# Designing a minibinder against serine/arginine repetitive matrix protein 1

The binder covers a surface of serine/arginine repetitive matrix protein 1 where phenylalanines and valines form a hydrophobic patch, with acidic residues along one edge and a lysine-bearing helix nearby.

Target sequence: MDAGFFRGTSAEQDNRFSNKQKKLLKQLKFAECLEKKVDMTKVNLEVIKPWITQRVTEILGFEDDVVIEFIFNQLEEKNPDSKMMQINLTGFLNGKNAREFMRDLWPLLLSAQENIAGIPTRLPGAEEGGDQNRDR

Starting binder, 76 residues: PPPVDFDEHRREIYRRVMELVRRGEYDRALEYIREVEERVEEWEFEPVFSMIEPREYLRKMLEKQREKVEALKRRQ

Here is the predicted structure of the unmutated complex.
């Protein structure tokens, strides 16, 4: 009852829509990192947006501005709901891809919020903040 | 009528618009977008997870594509 459940449900779902999200939540798998909260006021989202655009485009095989804009809007919340984001993305990406995308995204956000510049340490092509990095 | 595969159709729509734009055929791209908008209202989609309605998604996608094509056409 994985990704196929989301795409193959019968027409009689109207009577079960109230319970549909609860069943979906129980069947979806969420990476442990999604349990940690992110404070987006500490994150430079503009640095992460190119990565989001590229990653979604790689997953879908085309640049889907509707999906990308949806993700950006969710991340404009101060404390985005990571599990709800994954649920919403399942309809666009399928269950496996949505899970993998969130598993890639959330650590970037967690890393960024702990950096004074708001830039994750793992983002390819990240700008060099230069302030307090004392790398040798 | 057989149900439409939502995911395959949105990919095909995007690909066709992109191809026409790449060839500089902006008026043809706009005509294709309009034709798809009419067909989307008549399509029956296979059931998908209901948090996002396939028809509403496609309307938004086509609107965004039209805006991009019109902007490119005006830059000529």
């Amino acid at each position: 009852m994985d990704a196929g459940f989301f795409r193959g449900t019968s027409a009689e779902q109207d009577n079960r829509f109230s319970n549909k999200q609860k069943k979906l939540l129980k069947q979806l798998k969420f990476a442990e990192c999604l349990e940690k909260k992110v404070d987006m006021t500490k994150v430079n989202l503009e640095v992460i947006k190119p990565w989001i655009t590229q990653r979604v485009t790689e997953i879908l095989g085309f640049e889907d501005d509707v999906v990308i804009e949806f993700i950006f809007n969710q991340l404009e919340e101060k404390n985005p709901d990571s599990k709800m984001m994954q649920i919403n993305l399942t309809g666009f990406l399928n269950g496996k891809n949505a899970r993998e995308f969130m598993r890639d995204l959330w650590p970037l956000l967690l890393s960024a919020q702990e950096n004074i510049a708001g830039i994750p340490t793992r983002l390819p092509g990240a700008e060099e903040g230069g302030d307090q990095n004392r790398d040798r | 009528p057989p149900p439409v595969d939502f995911d395959e159709h949105r990919r095909e729509i995007y690909r066709r618009v992109m191809e026409l734009v790449r060839r500089g055929e902006y008026d043809r791209a706009l005509e294709y977008i309009r034709e798809v908008e009419e067909r989307v209202e008549e399509w029956e989609f296979e059931p998908v997870f209901s948090m996002i309605e396939p028809r509403e998604y496609l309307r938004k996608m086509l609107e965004k594509q039209r805006e991009k094509v019109e902007a490119l056409k005006r830059r000529q």

The binder meets this surface with helix 1, helix 3 and the loop before helix 3. All structures and outcomes here are computed predictions, not measurements. Each mutant is compared with the parent sequence, the best design so far.

## K to F at position 64

Binder K64, in helix 3, lies against target D65 and V66 and forms a salt bridge with E69. What does phenylalanine do here?

The mutant ranks about the same and is not kept. F64 still touches D65 and V66, while binder V48 and S50 gain contacts with target G91 and F92, perhaps offsetting the lost salt bridge.

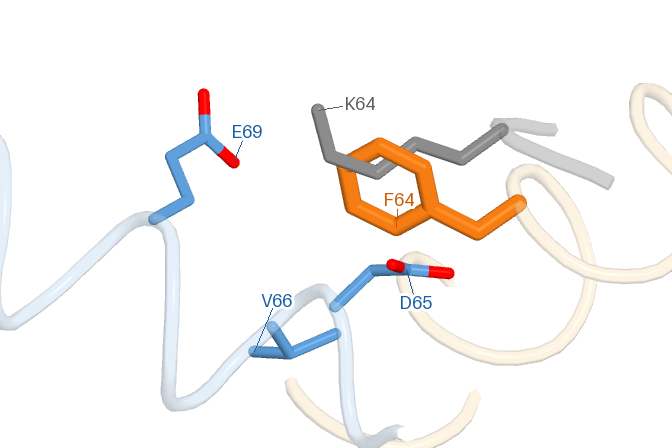
K to F at position 64, with the old side chain gray, the new one orange, and target D65, V66 and E69 blue. Dashes in these pictures mark polar contacts in a single prediction; a bond that most other predictions lack is treated as absent in the text.

## P to E at position 47

Does glutamate make a difference at binder P47, a loop residue with no steady target contact?

The ranking is essentially unchanged, and the parent sequence stays. E47 only grazes target K20, apparently too lightly for their opposite charges to matter.

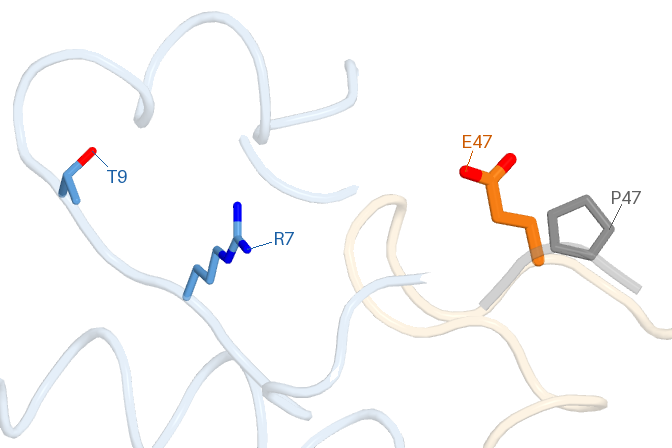
P to E at position 47, with target R7 and T9.

## Y to E at position 14

In helix 1, binder Y14 rests on target F62 and E63. What happens when its ring becomes an acid?

This mutant ranks worse and is dropped. Its placement is uncertain, but glutamate probably sacrifices aromatic packing and brings negative charge to an acidic edge.

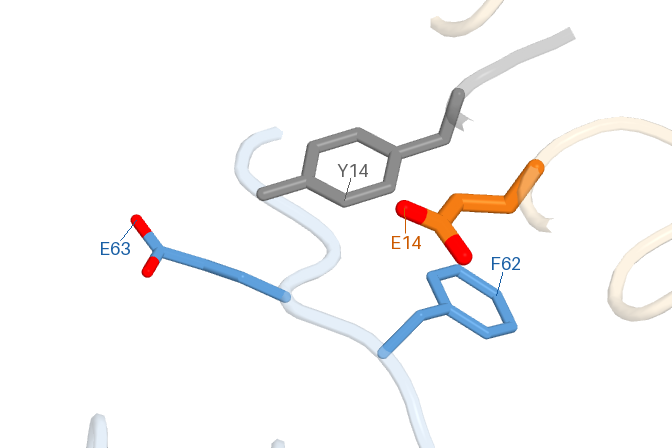
Y to E at position 14, with target F62 and E63.

## I to F at position 52, K to R at position 60

Binder I52 touches target F92, and binder K60 touches target V66. How do larger side chains fare?

They rank level with the parent sequence, which stays. F52 retains the F92 contact and R60 just brushes V66, suggesting little net change in packing.

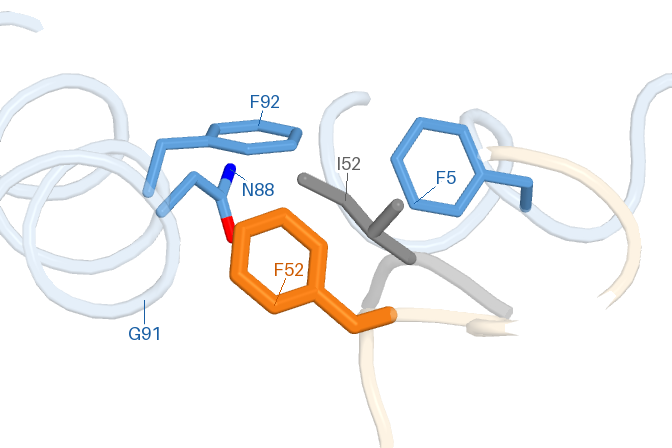
I to F at position 52, the old binder overlaid on the new pose, with target F5 and F92.

## R to I at position 10, Y to I at 14, M to L at 51, K to H at 64

Binder R10 touches target F62 and F92, pairs with D64 and hydrogen-bonds to the F92 backbone. Binder M51 meets target I87 and N88, while Y14 and K64 flank the acidic edge. What follows from replacing all four?

The result ranks far worse and is discarded, with no reliable pose. Isoleucine cannot make R10's polar bonds, a plausible cost, though no substitution is isolated.

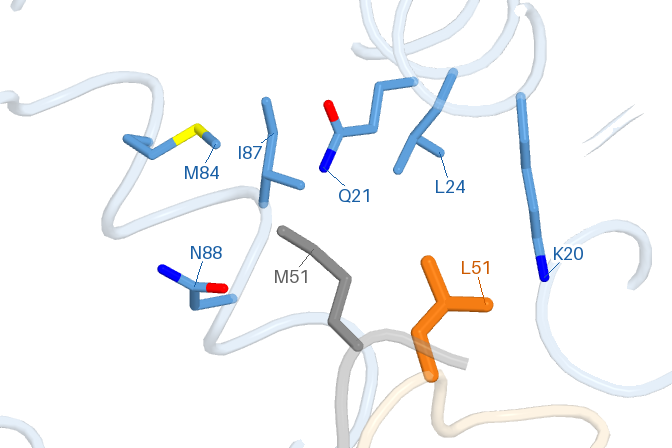
M to L at position 51, overlaid on the earlier pose, with target I87 and N88.

## S to N at position 50, I to F at 52, Y to R at 57, K to R at 68

Binder Y57 hydrogen-bonds to target D64 and nestles against V66 and F92. Binder S50 grazes target F17, I52 touches target F92, and K68 pairs with target D65. How does this set fare?

It ranks far worse and is set aside. The binder cannot be placed confidently; losing Y57's ring and hydroxyl is a likely cause, although the other substitutions may contribute.

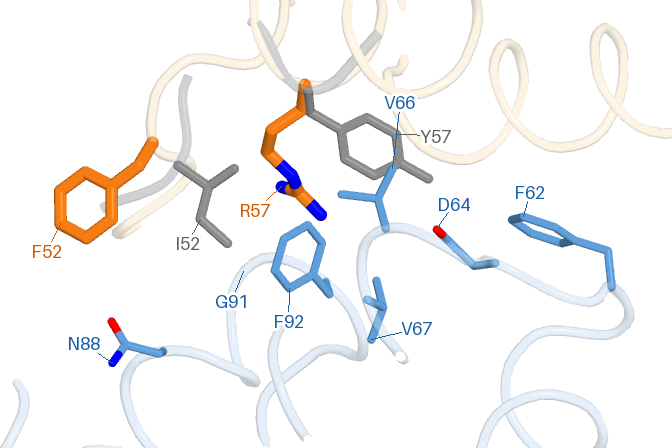
Y to R at position 57 and I to F at 52, overlaid on the earlier pose, with target D64, V66 and F92.

## R to L at position 11, K to M at position 64

Binder R11 hydrogen-bonds to the target's L60 backbone and touches F62; binder K64 pairs with target E69. What if both become hydrophobic?

The mutant ranks worse, so the parent sequence stands. Its contacts are uncertain, but since position 64 tolerates uncharged phenylalanine, losing R11 seems the likelier cause.

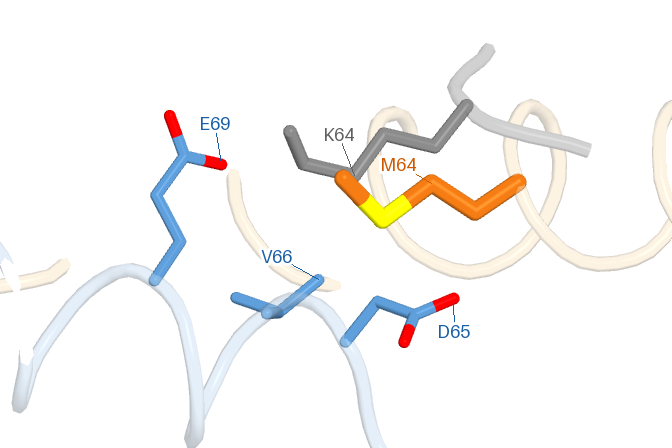
K to M at position 64, with target D65, V66 and E69.

## D to N at position 5, W to L at 43, P to E at 47, F to L at 49

Among these binder loop residues, only F49 has a steady contact, with target L24. Does replacing them matter?

The ranking hardly moves, and none is kept. L49 preserves the L24 contact and E47 skims target K20. Binder V48 gains a backbone hydrogen bond to K20, and M51 reaches target Q21, without evident benefit.

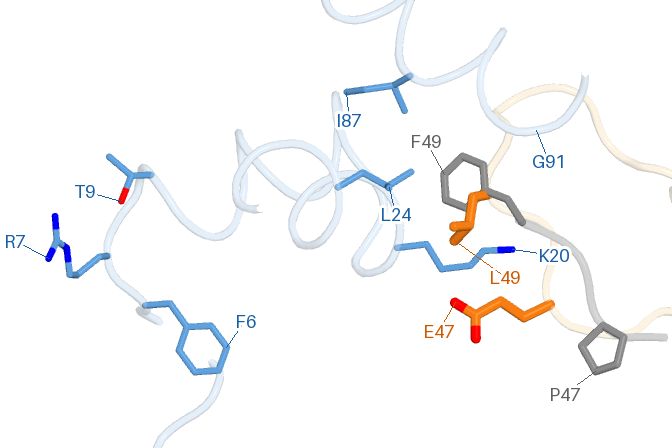
F to L at position 49 and P to E at 47, with target K20 and L24.

## F to E at position 49, M to P at 51, I to F at 52, E to D at 53

In the binder loop, F49 touches target L24, M51 target I87 and N88, and I52 target F92; E53 has no steady partner. What comes of changing all four?

The mutant ranks better and becomes the parent sequence. P51 sits against target Q21 and N88, and F52 against F92. E49 only skims target L24, T90 and G91, and D53 has no steady contact. Proline may stiffen the loop favorably, but the credit belongs to the group.

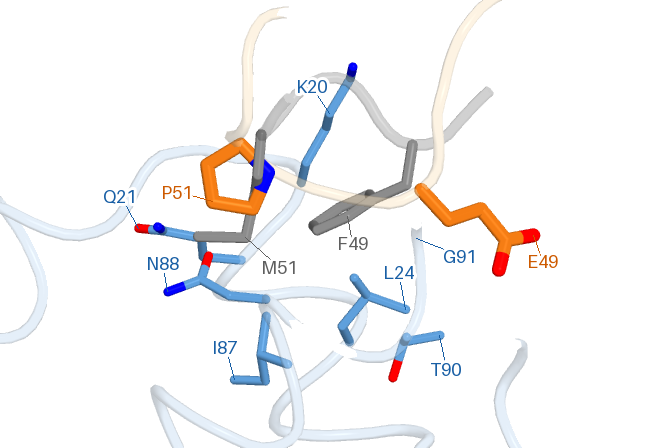
M to P at position 51 and F to E at 49, with target Q21, L24 and N88.

## Y to L at position 14, V to Q at 48, E to M at 49, K to A at 68

Binder Y14 rests on target F62, and K68 pairs with target D65. Binder V48 and E49 make glancing contacts around target G91. How do their replacements compare?

They rank far worse and are dropped, leaving no trustworthy pose. Removing both an aromatic contact and a salt bridge may explain it.

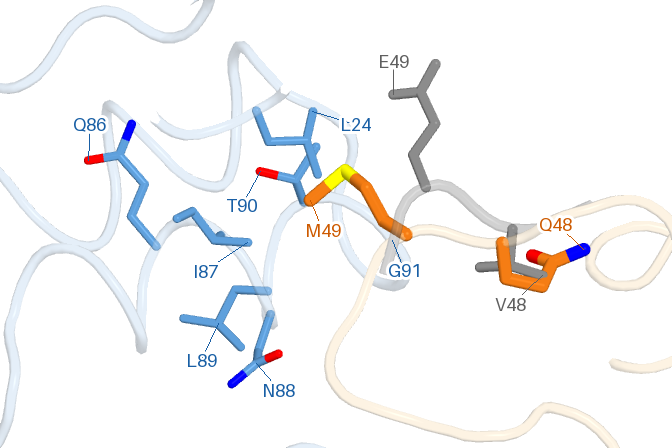
E to M at position 49 and V to Q at 48, overlaid on the earlier pose, with target L24, T90 and G91.

## S to G at position 50, K to F at position 64

Binder S50 hydrogen-bonds to the target's N88 backbone, and K64 still pairs with target E69. What do glycine and phenylalanine do together?

The pair ranks better and is carried forward. G50's backbone hydrogen-bonds to target K20, F64 lies across target D65, V66 and E69, and binder K68 gains a salt bridge with target E63. Since F64 alone makes little difference in the starting design, glycine's backbone freedom may be important.

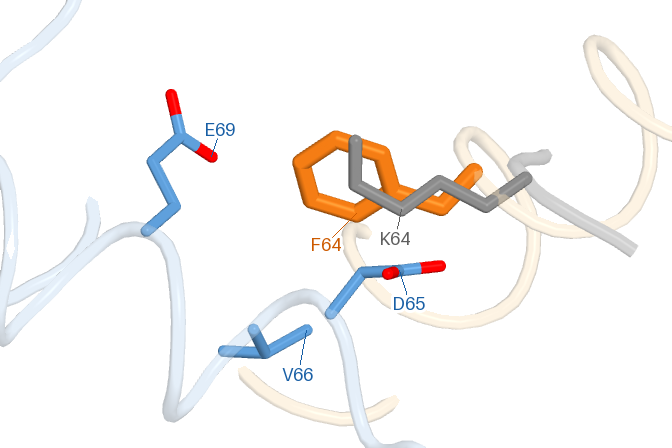
K to F at position 64, with target D65, V66 and E69.

## K to Y at position 60

Binder K60 now only brushes target V66. What is the effect of tyrosine here?

It ranks far worse and is rejected. With no dependable pose, the reason is a guess: the ring may crowd the interface, or positive charge may matter near the acidic edge.

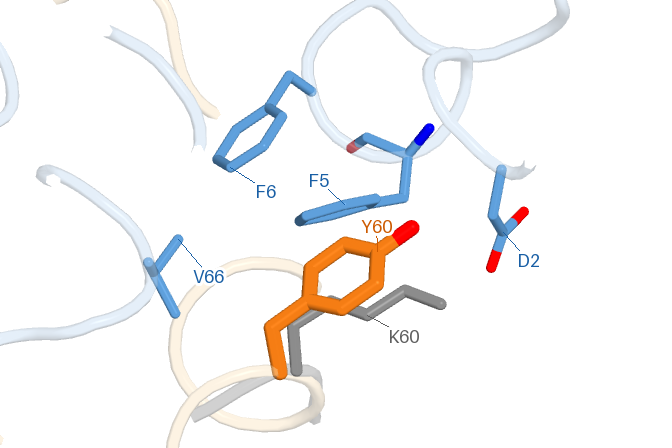
K to Y at position 60, overlaid on the earlier pose, with target F5, F6 and V66.

## P to E at position 47, K to R at position 60

Binder P47 has no steady contact, and K60 grazes target V66. How do these previously tried substitutions behave together?

This mutant ranks better, and both join the parent sequence. E47 forms a salt bridge with target K20, while R60 lies against target V66 and pairs with E69. Neither bridge appears in the earlier mutants, so the intervening changes may bring these charges into reach.

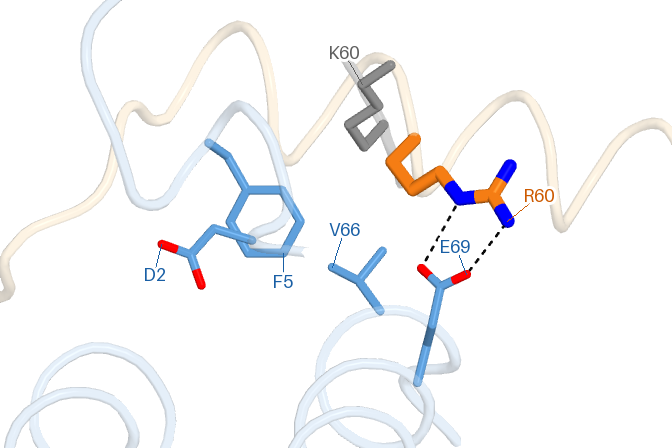
K to R at position 60, with target V66 and E69.

## F to I at position 52, D to E at position 53

Binder F52 now touches target F5, F6, G91 and F92, and D53 shares a backbone hydrogen bond with F5. What does restoring the starting residues do?

The reversal ranks worse and is not kept. Of those contacts, only the one with F92 survives. The pose shifts: binder E49 meets target K20 and P51 meets target F70 and F92, but binder E47, V48 and G50 lose their bonds to K20. F52, D53 or both probably help position the loop.

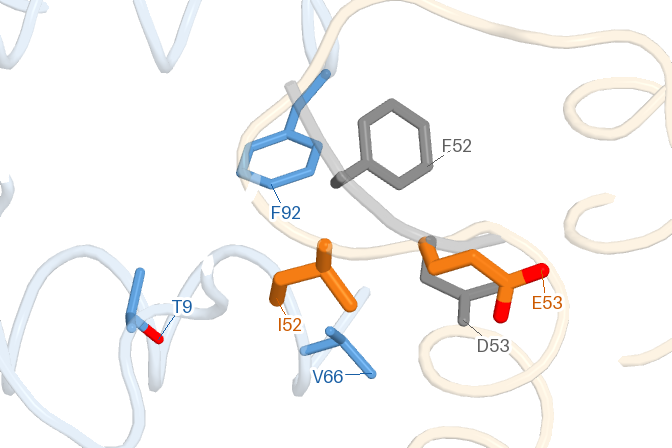
F to I at position 52 and D to E at 53, the old binder overlaid on the new pose, with target V66 and F92.

## Q to L at position 65

In helix 3, binder Q65 lightly touches target D65. Does leucine change anything?

The mutant ranks better and becomes the parent sequence. L65 has no steady target contact, although binder M61 now meets target V66. The effect seems indirect, perhaps through leucine's preference for helices.

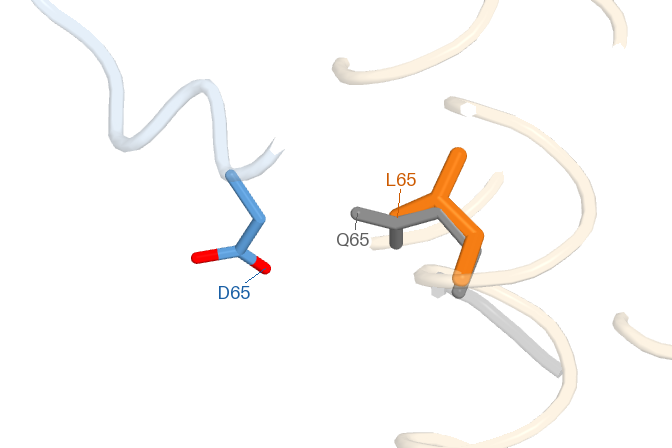
Q to L at position 65, with target D65.

## P to A at position 51, D to E at position 53

Binder P51 fits against target Q21, I87 and N88, while D53 skims target F6 and R7. How do alanine and glutamate fare?

They rank far worse, and the parent sequence stays. No reliable pose emerges. Losing proline may loosen the loop, but E53 also appears in the unfavorable reversal and may share responsibility.

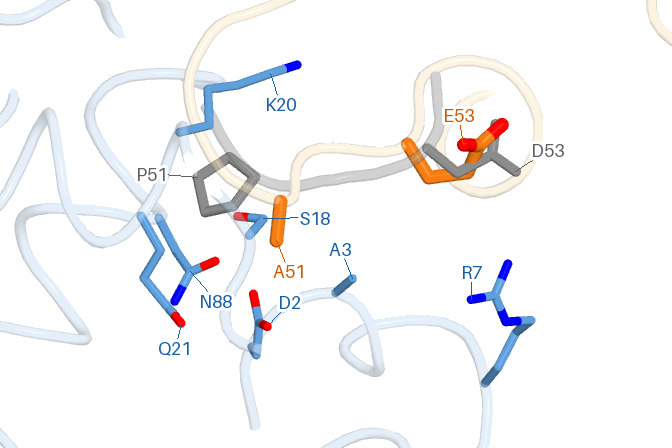
P to A at position 51 and D to E at 53, overlaid on the earlier pose, with target R7, Q21 and N88.

## What this target wants from a binder

The best design is the mutant that adds Q to L at position 65. It ranks far better than the start and has a confidently predicted interface.

Final sequence: PPPVDFDEHRREIYRRVMELVRRGEYDRALEYIREVEERVEEWEFEEVEGPFDPREYLRRMLEFLREKVEALKRRQ

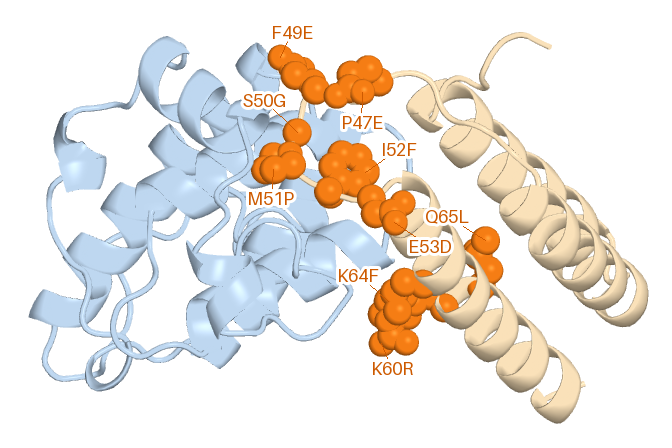
The final complex, target pale blue and binder pale orange, with side chains that differ from the start as orange spheres.

The predictions favor aromatic binder residues over the hydrophobic patch: Y14 on target F62, F52 on F92, Y57 between F6, V66 and F92 with a hydrogen bond to D64, and F64 on V66. They favor positive side chains along the acidic edge, with binder R10, R60 and K68 pairing with target D64, E69 and E63/D65 respectively, and binder R11 bonding to the target's L60 backbone.

In the binder loop, they favor acidic E47, flexible G50 and rigid P51, alongside D53, in an arrangement that engages target K20 through both charge and backbone bonds.

They disfavor glutamate at 14, tyrosine at 60, and reverting 52 and 53 together. Replacing R10, R11, P51, Y57 or K68 also looks risky, though that evidence comes only from combined substitutions.